Mutating a minibinder against a DUF479 protein

The target is a DUF479 domain-containing protein from Betaproteobacteria.

Target sequence: MNYLAHLFLSPHHEDWQLGSLLGDFIKGPINEQLKTVHGWNVVNGIKLHRKIDAFSGQSNIFKRSAARINPTYKRFSGILIDMYFDHIIAKHWSQLHETGLSEFSDYVYEVVLKDRPENPQNFRRVAQLIISEDWFRAYTSIDGITRQIERLGSRLKRGNALLGGAKDLSNQLSYFETDFFDFIREAEGFTKDYITKLELAPYSR

Starting binder: MIDIYYRYNGTLMIFEDDGGVYQLFLDDNKVWVVDEDDEELPVYQTDDIDEVIVEFPNGDVYLIILDDDDVRVILIR

Folding the sequences together gives this model.
Amino acid sequence: MNYLAHLFLSPHHEDWQLGSLLGDFIKGPINEQLKTVHGWNVVNGIKLHRKIDAFSGQSNIFKRSAARINPTYKRFSGILIDMYFDHIIAKHWSQLHETGLSEFSDYVYEVVLKDRPENPQNFRRVAQLIISEDWFRAYTSIDGITRQIERLGSRLKRGNALLGGAKDLSNQLSYFETDFFDFIREAEGFTKDYITKLELAPYSR
Amino acid sequence: MIDIYYRYNGTLMIFEDDGGVYQLFLDDNKVWVVDEDDEELPVYQTDDIDEVIVEFPNGDVYLIILDDDDVRVILIR
């Protein structure tokens, strides 16, 4: 899963939502030092991000989606599925969320603009791009997600292994939409239970 | 046996035939492998960051060779 799908599954709390975004930037084990630096709710957002990614990997839906992608992408099909699902959730946002995508995006942009010296420098650079280019709005179109796939691929050291990666999405959109809605139905139930567990953790220790 | 897929921002997902799912993180030439509960697996790195030995809960030991965007996996035990 990518940025927008993780935010959709997050509790509506700025620290959890920040943690959900930081999950792609914070590496290594979650420990007491991380909790001291970022606070409990940000770390819970990071944990939720990682649990969603593990859940998606265990799902038969991930393997089903990967099988639709041109086999020449091999290990990179996982990145493509992540980006396809962010396109699909953005496209169908009004059916899934009471707050419109533009209003939700503006709220998230305010959350990431807050000056937090503990945030990684590479996160701050990406946050500036997300805001200045309005990535969540761009995700609503095939052209928008195509440009994001090409941008990500251009950063790969051995050449652009993602080149042409939006073609399977364009050709098989309805199949990937079915995969996404099957996934998000399962993921909402799973993440709701996991969020409750995380919120109770301080009291159970 | 294991399969490996890239995820967004360079994280690797590792899938075992028995249903195990793991994440491999690479940062500042250090490698971690965690299970779905964020618990670390035993990881042994050589002087060269490109070669990592990972011990899985079923006792299997793999050599994982990380060569930029290319990954090779060799069962060694």
């Amino acid at each position: 899963m990518n940025y927008l799908a993780h935010l959709f599954l997050s509790p509506h709390h700025e620290d959890w939502q920040l943690g959900s975004l930081l999950g792609d930037f914070i590496k290594g084990p979650i420990n007491e030092q991380l909790k001291t630096v970022h606070g409990w709710n940000v770390v819970n957002g990071i944990k939720l991000h990682r649990k969603i990614d593990a859940f998606s990997g265990q799902s038969n839906i991930f393997k089903r989606s990967a099988a639709r992608i041109n086999p020449t992408y091999k290990r990179f099909s996982g990145i493509l599925i992540d980006m396809y699902f962010d396109h699909i959730i953005a496209k169908h946002w009004s059916q899934l969320h009471e707050t419109g995508l533009s209003e939700f995006s503006d709220y998230v942009y305010e959350v990431v603009l807050k000056d937090r010296p503990e945030n990684p420098q590479n996160f701050r650079r990406v946050a500036q791009l997300i805001i200045s280019e309005d990535w969540f709005r761009a995700y609503t179109s095939i052209d928008g997600i195509t440009r994001q796939i090409e941008r990500l691929g251009s950063r790969l050291k051995r050449g652009n292994a993602l080149l042409g990666g939006a073609k399977d999405l364009s050709n098989q959109l309805s199949y990937f939409e079915t995969d996404f809605f099957d996934f998000i139905r399962e993921a909402e139930g799973f993440t709701k239970d996991y969020i409750t567990k995380l919120e109770l953790a301080p009291y159970s220790r | 046996m294991i399969d490996i897929y890239y995820r967004y921002n360079g994280t690797l997902m590792i899938f075992e035939d028995d249903g195990g799912v793991y994440q491999l993180f690479l940062d500042d030439n250090k490698v971690w492998v965690v299970d779905e509960d964020d618990e670390e697996l035993p990881v042994y790195q050589t002087d060269d960051i490109d070669e990592v030995i990972v011990e899985f809960p079923n006792g299997d030991v793999y050599l994982i060779i990380l060569d930029d965007d290319d990954v090779r996996v060799i069962l060694i035990r």

Nothing here was tested in a lab: every structure and every effect on binding is a model's prediction.

1. Binder L26 has no lasting target contact, while D67 forms a salt bridge and a backbone hydrogen bond with target R158. Are L26→I and D67→E a good idea for binding? Result: Good idea; predicted affinity rises, and this design becomes the template for further mutations. E67 keeps the salt bridge without the backbone bond, and I26 grazes target K27. These contacts don't explain the gain.

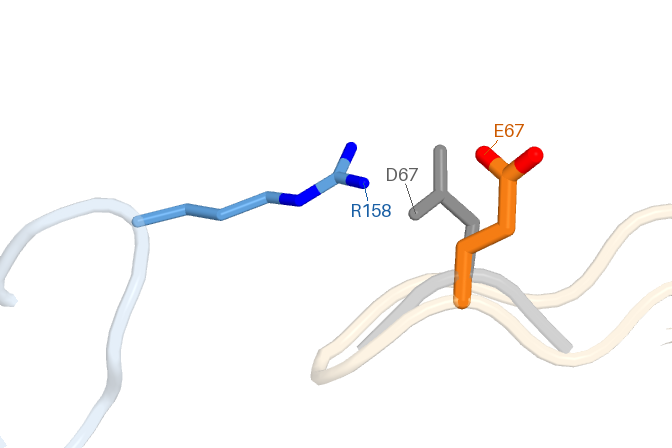
D67→E beside target R158, with the old side chain gray, the new one orange and the target blue. The close-ups each come from a single predicted structure, whose polar contacts are dashed; some don't hold up in repeat predictions, and the text doesn't count them.

2. Binder G19 brushes target Q58, and D68 forms a salt bridge with target K157. Is binding better after G19→N and D68→Q? Result: No, it is predicted to be worse, so the template stays. N19 finds no stable partner, and Q68 rests against target R158. Losing a negative charge beside this basic loop may contribute.

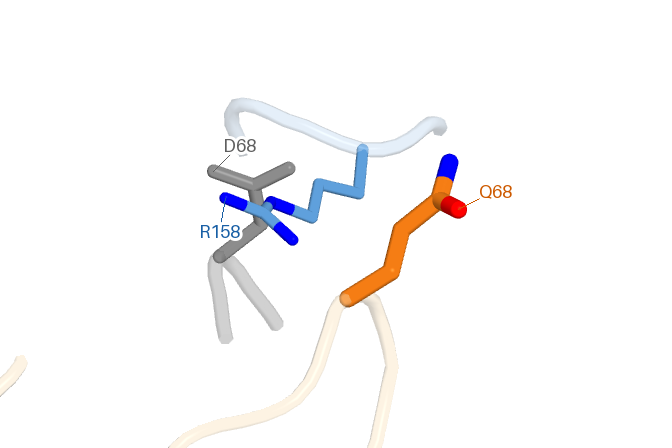
D68→Q near target R158, with the old binder overlaid on the new pose.

3. Binder Y5 touches target F62 and A66; V21 touches target A54, G57 and Q58; F25 touches target K27, G28 and R50; and D68 pairs with target K157. Would you expect Y5→R, V21→F, F25→M and D68→L to destabilise the complex? Result: Yes, it is likely destabilised badly. The model cannot place this binder reliably, leaving no contacts to identify a culprit.

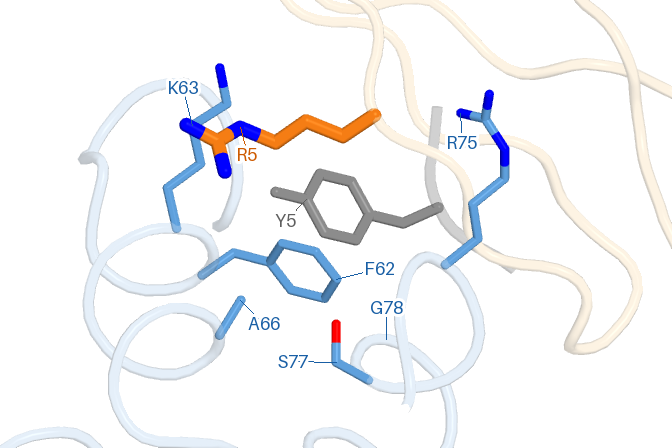
Y5→R overlaid on the template's pose, near target F62, K63, A66 and R75.

4. Binder D3 forms a salt bridge with target K63. Y8 lies against target Y3, D82 and L152, V71 meets target R75, and Q45 has no regular partner. Do D3→R, Y8→G, Q45→Y and V71→I cost us any binding? Result: No, predicted binding improves, and this is the new template. G8 keeps a backbone hydrogen bond to target D82 and adds one to target N2. I71 behaves like the valine, Y45 stays clear, and R3 puts a like charge near target K63. Removing the ring at 8 may let the strand settle closer, though no mutation is isolated.

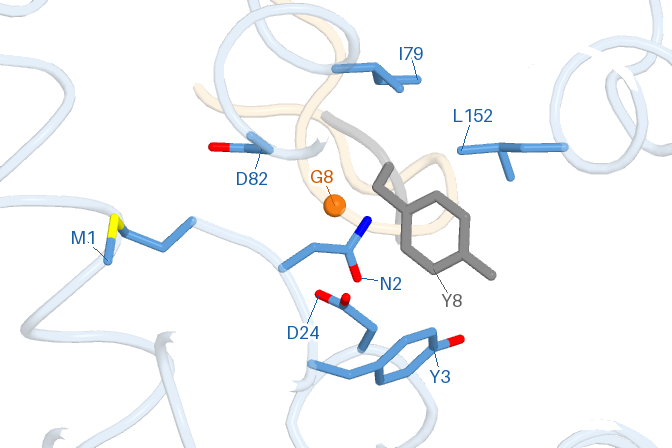
Y8→G among target N2, Y3, D24, D82 and L152.

5. Binder M13 sits against target D53 and A54, and the backbone of I26 hydrogen-bonds to target K27. Up, down or flat: binding after M13→I and I26→H? Result: Far down in the prediction. H26 keeps the backbone bond, but I13 no longer reaches target A54, and binder G8 and N9 lose backbone bonds. A shorter, branched side chain may fit this helix surface less well than methionine.

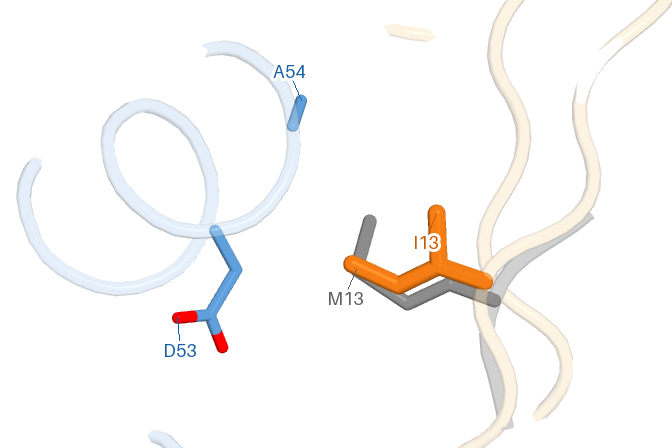
M13→I beside target D53 and A54.

6. Binder R3 is near target K63, I4 bonds to target R75, Y6 lies along target R75, F76 and I79, and I26 bonds to target K27. Good idea or bad: R3→Y, I4→G, Y6→M and I26→D? Result: Bad idea; computed binding drops. Y3 hydrogen-bonds to target K63, while M6 and D26 preserve the old contacts. G4 hardly reaches target R75, so a loosened first strand is one possible cause.

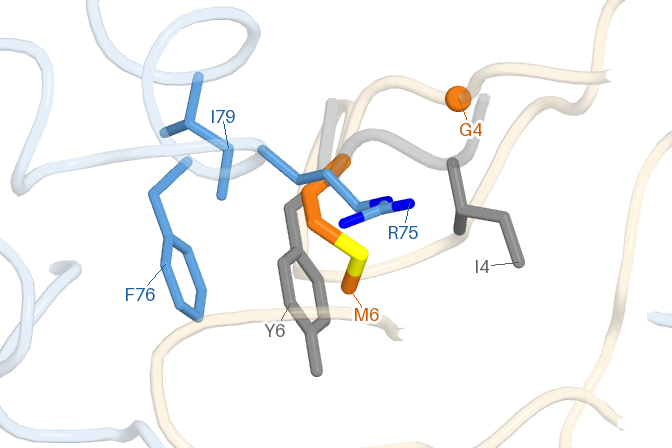
Y6→M and I4→G next to target R75, F76 and I79.

7. Binder N9 bonds through its backbone to target D24, as I26 does to target K27. M13 touches target D53 and A54, and E40 touches target P29. Is binding better after N9→G, M13→L, I26→L and E40→R? Result: No, it is predicted to be much worse. No dependable complex emerges. Disturbing several contact sites at once may be too much.

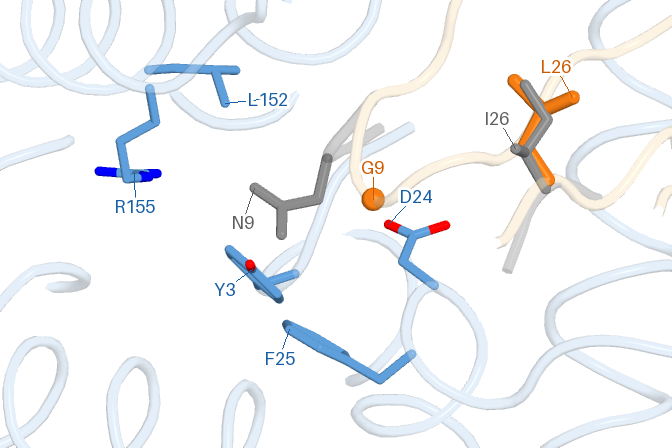
N9→G and I26→L overlaid on the template's pose, with target Y3, D24 and R155.

8. Binder I26 has its backbone bond to target K27, and Y45 has no consistent target contact. Would you expect I26→L and Y45→Q, both reversions to the start, to destabilise the complex? Result: Yes, it is likely less stable. Contacts at both positions are unchanged, though binder G8 loses its bond to target N2. The cause may lie within the binder, since isoleucine and tyrosine generally suit strands better than their replacements.

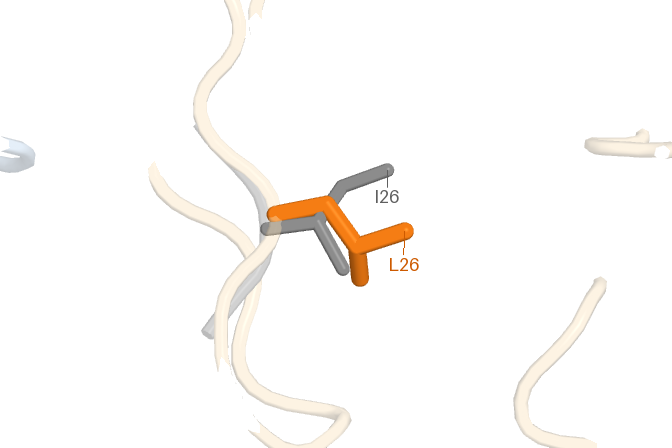
I26→L, with no target residue close enough to draw.

9. Binder V21 touches target A54 and Q58, and D27 touches target K27. Do V21→M and D27→E cost us anything? Result: Yes, some modelled binding is lost. Both longer side chains keep the same partners, and the bond from binder G8 to target N2 goes again. The extra length apparently buys nothing, but the local contacts don't account for the drop.

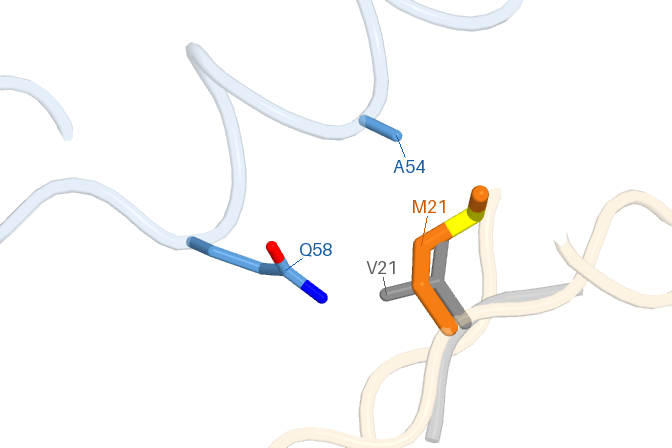
V21→M against target A54 and Q58.

10. Binder R3 neighbours target K63, I4 holds target R75, F15 covers target G57 and Q58, and F25 lies on target K27, G28 and R50. Up, down or flat after R3→N, I4→Q, F15→H and F25→I? Result: Predicted binding goes sharply down, and the binder's placement becomes uncertain. Making positions 4 and 15 more polar could weaken their packing, but that is a guess.

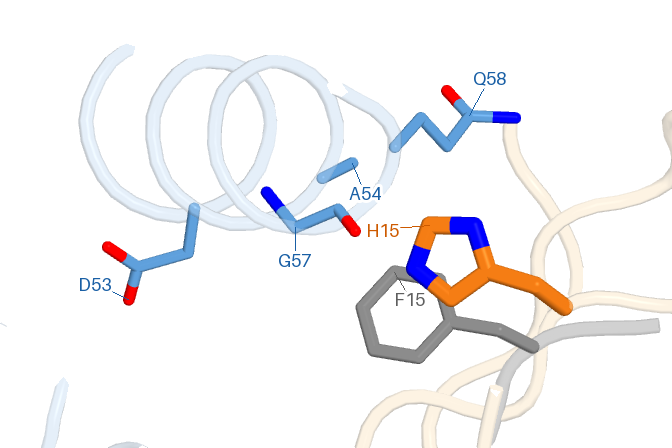
F15→H overlaid on the template's pose, near target D53, A54, G57 and Q58.

11. Binder Y5 touches target R75, Q23 touches target R50, F25 spans target K27, G28 and R50, and I26 bonds to target K27. Are Y5→L, Q23→Y, F25→M and I26→T a good idea? Result: Bad idea; predicted binding falls steeply. The binder shifts: L5 meets target G57, and Y6 leaves target R75 and F76. Y23 adds contact with target A54, M25 keeps its neighbours, and T26 only skims target K27. Added bulk at 23 may help force the move.

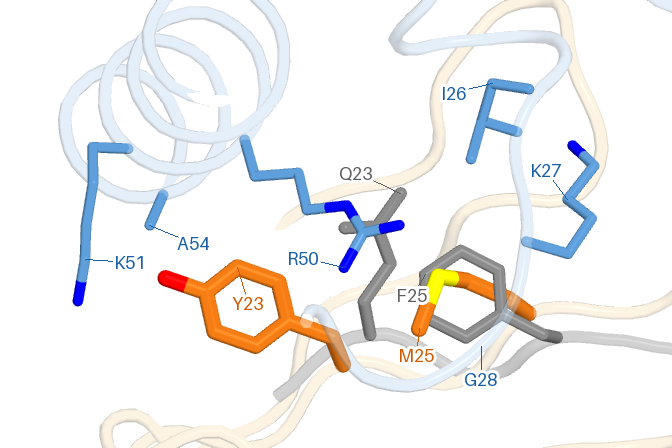
F25→M and Q23→Y near target K27, G28, R50 and A54.

12. Binder R3 sits near the similarly charged target K63, and F25 rests on target K27, G28 and R50. Is binding better after R3→F and F25→Y? Result: No, it is computed to be far worse. F3 has no lasting partner, while Y25 keeps its contacts and adds a hydrogen bond to target R50. The contacts don't explain so large a loss; an extra hydrogen bond is no guarantee of improvement.

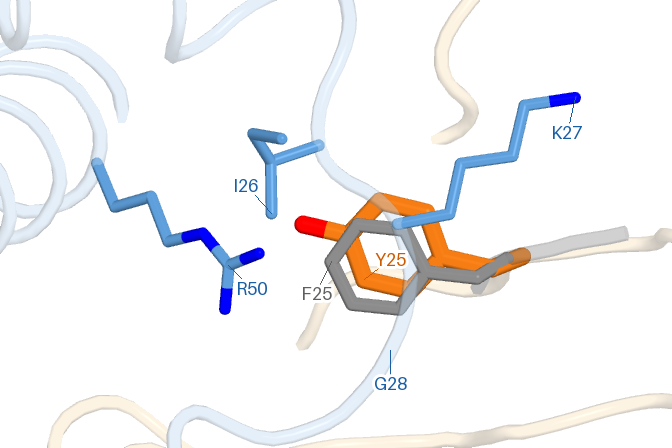
F25→Y beside target I26, K27, G28 and R50.

13. Binder Y5 touches target R75, T11 hydrogen-bonds to target D24, and M13 touches target D53 and A54. D38 meets target I30 and forms a salt bridge with target R50. Would you expect Y5→E, T11→R, M13→R and D38→Y to destabilise the complex? Result: Yes, likely severely. The model settles on no trustworthy arrangement. Removing an acid and adding arginines probably suits this basic surface poorly.

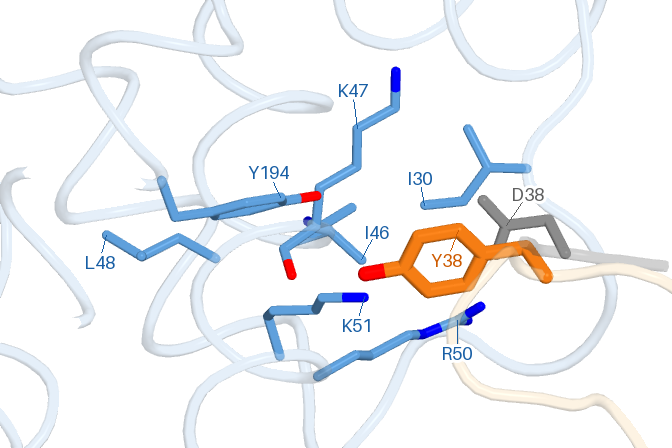
D38→Y near target I30, K47, R50 and K51.

14. Binder Q23 touches target R50, and F25 lies against target K27, G28 and R50. Do Q23→R and F25→D cost us any binding? Result: No, binding is predicted to gain, and both mutations enter the template. R23 hydrogen-bonds to the backbone of target G23, and D25 to that of target G28. R23 also approaches the positive target K27 and R50, but the new aspartate may offset that repulsion.

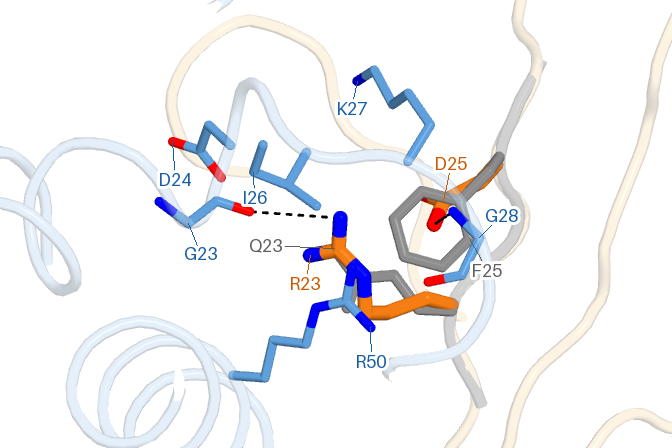
F25→D and Q23→R with target G23, K27, G28 and R50.

15. Binder R23 bonds to target G23 and leans on target R50, while V73 just grazes target R75. Up, down or flat after R23→N and V73→S? Result: Down, the model predicts. S73 still grazes target R75, but N23 makes no sustained contact. Asparagine is probably too short to reach the target backbone, though serine could also weaken the binder's last strand.

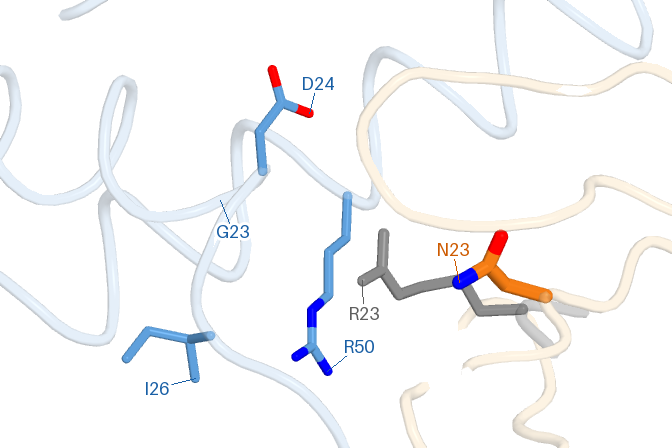
R23→N near target G23, D24, I26 and R50.

16. Binder R3 neighbours target K63, Y6 runs along target R75, F76 and I79, N9 bonds to target Y3 and D24, and D68 brushes target R158. Good idea or bad: R3→T, Y6→W, N9→Y and D68→E? Result: Bad idea; expected affinity drops. T3 has no partner, and W6 loses the backbone bond to target I79. Y9 switches to target K27 and R155, and E68 leans on target R158. The larger rings may be hard to accommodate.

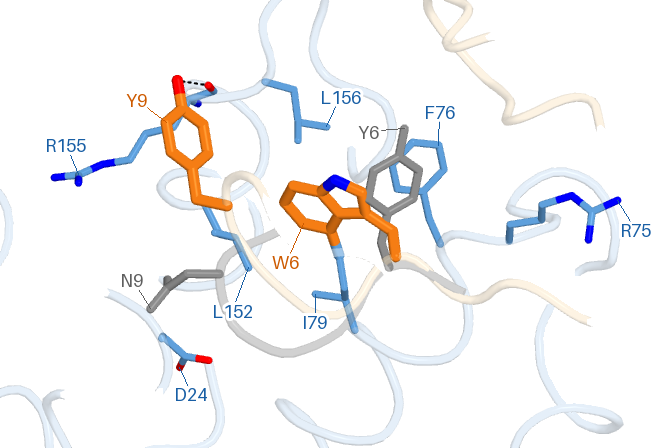
Y6→W and N9→Y among target D24, R75, F76, I79 and R155.

17. Binder G8 bonds to target D82, G10 skims target I79 and L156, D25 meets target K27 and G28, and I26 brushes target K27. Is binding better after G8→Q, G10→R, D25→E and I26→R? Result: No, predicted binding is much worse. Q8 bonds to target N2 and Y3, R10 to target G23, E25 to target G28 and R26 to target K27. However, binder N9 loses its backbone bond to target D24. Filling both glycine sites may distort the turn.

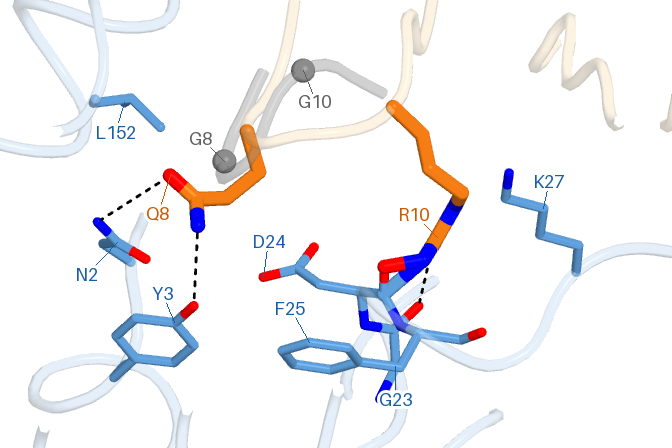
G8→Q and G10→R near target N2, Y3, G23, D24 and K27.

18. Binder Y5 touches target F62 and R75. Y6 lies against target R75, F76 and I79, with backbone bonds to R75 and I79. Would you expect Y5→L and Y6→D to destabilise the complex? Result: No, it is likely stabilised, and both mutations are kept. L5 stays on target F62, and D6 gives up the backbone bonds but forms a salt bridge with target R75. That charge pairing may be the benefit: Y5→L also appeared in the much poorer design 11, so leucine alone does not assure a gain.

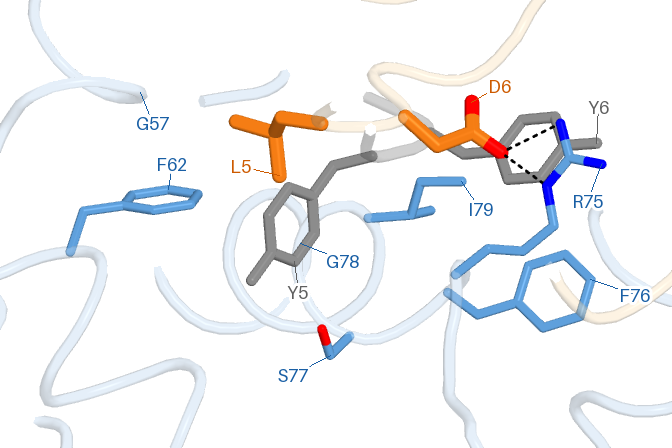
Y6→D and Y5→L beside target F62, R75, F76 and I79.

Design 18 is the best overall, with a confidently modelled interface and far better predicted binding than the start. It carries D3→R, Y5→L, Y6→D, Y8→G, Q23→R, F25→D, L26→I, Q45→Y, D67→E and V71→I.

Final binder: MIRILDRGNGTLMIFEDDGGVYRLDIDDNKVWVVDEDDEELPVYYTDDIDEVIVEFPNGDVYLIILEDDDIRVILIR

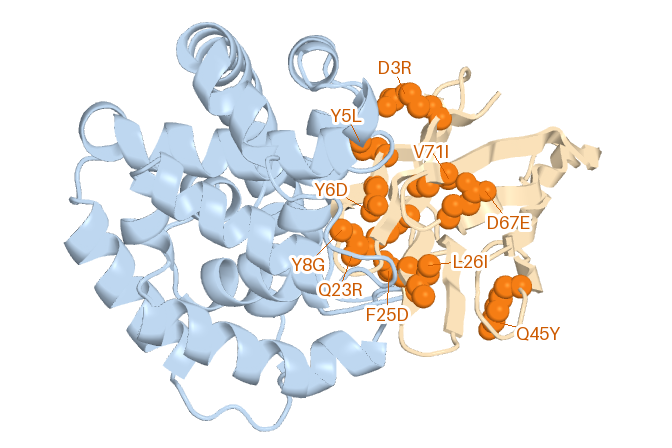
The final complex, with the target pale blue, the binder pale orange and side chains that differ from the start as orange spheres.

What does this target want? The predictions favor acids facing its basic residues: binder D6 with target R75, D25 and D38 with target R50, and E36 with target K51, plus D68 beside target R158. Arginine suits places where it can reach an oxygen. Binder R7 pairs with target D82 and bonds to target D53 and S56, while R23 and R3 reach the backbones of target G23 and G57.

The modelled packing calls for hydrophobic side chains: binder L5 on target F62, M13 and F15 on the helix around target A54, W32 and V34 on target P29, and I71 on target R75. The binder's first turn does best with glycines at 8 and 10, and N9 bonding to target D24 and K27.

The predictions argue against adding bulk around that turn, shortening R23, removing the acids at 38 or 68, and replacing M13 or I26, even though I26 makes little target contact. Every design changed several residues together, so these are trends rather than the effects of single mutations.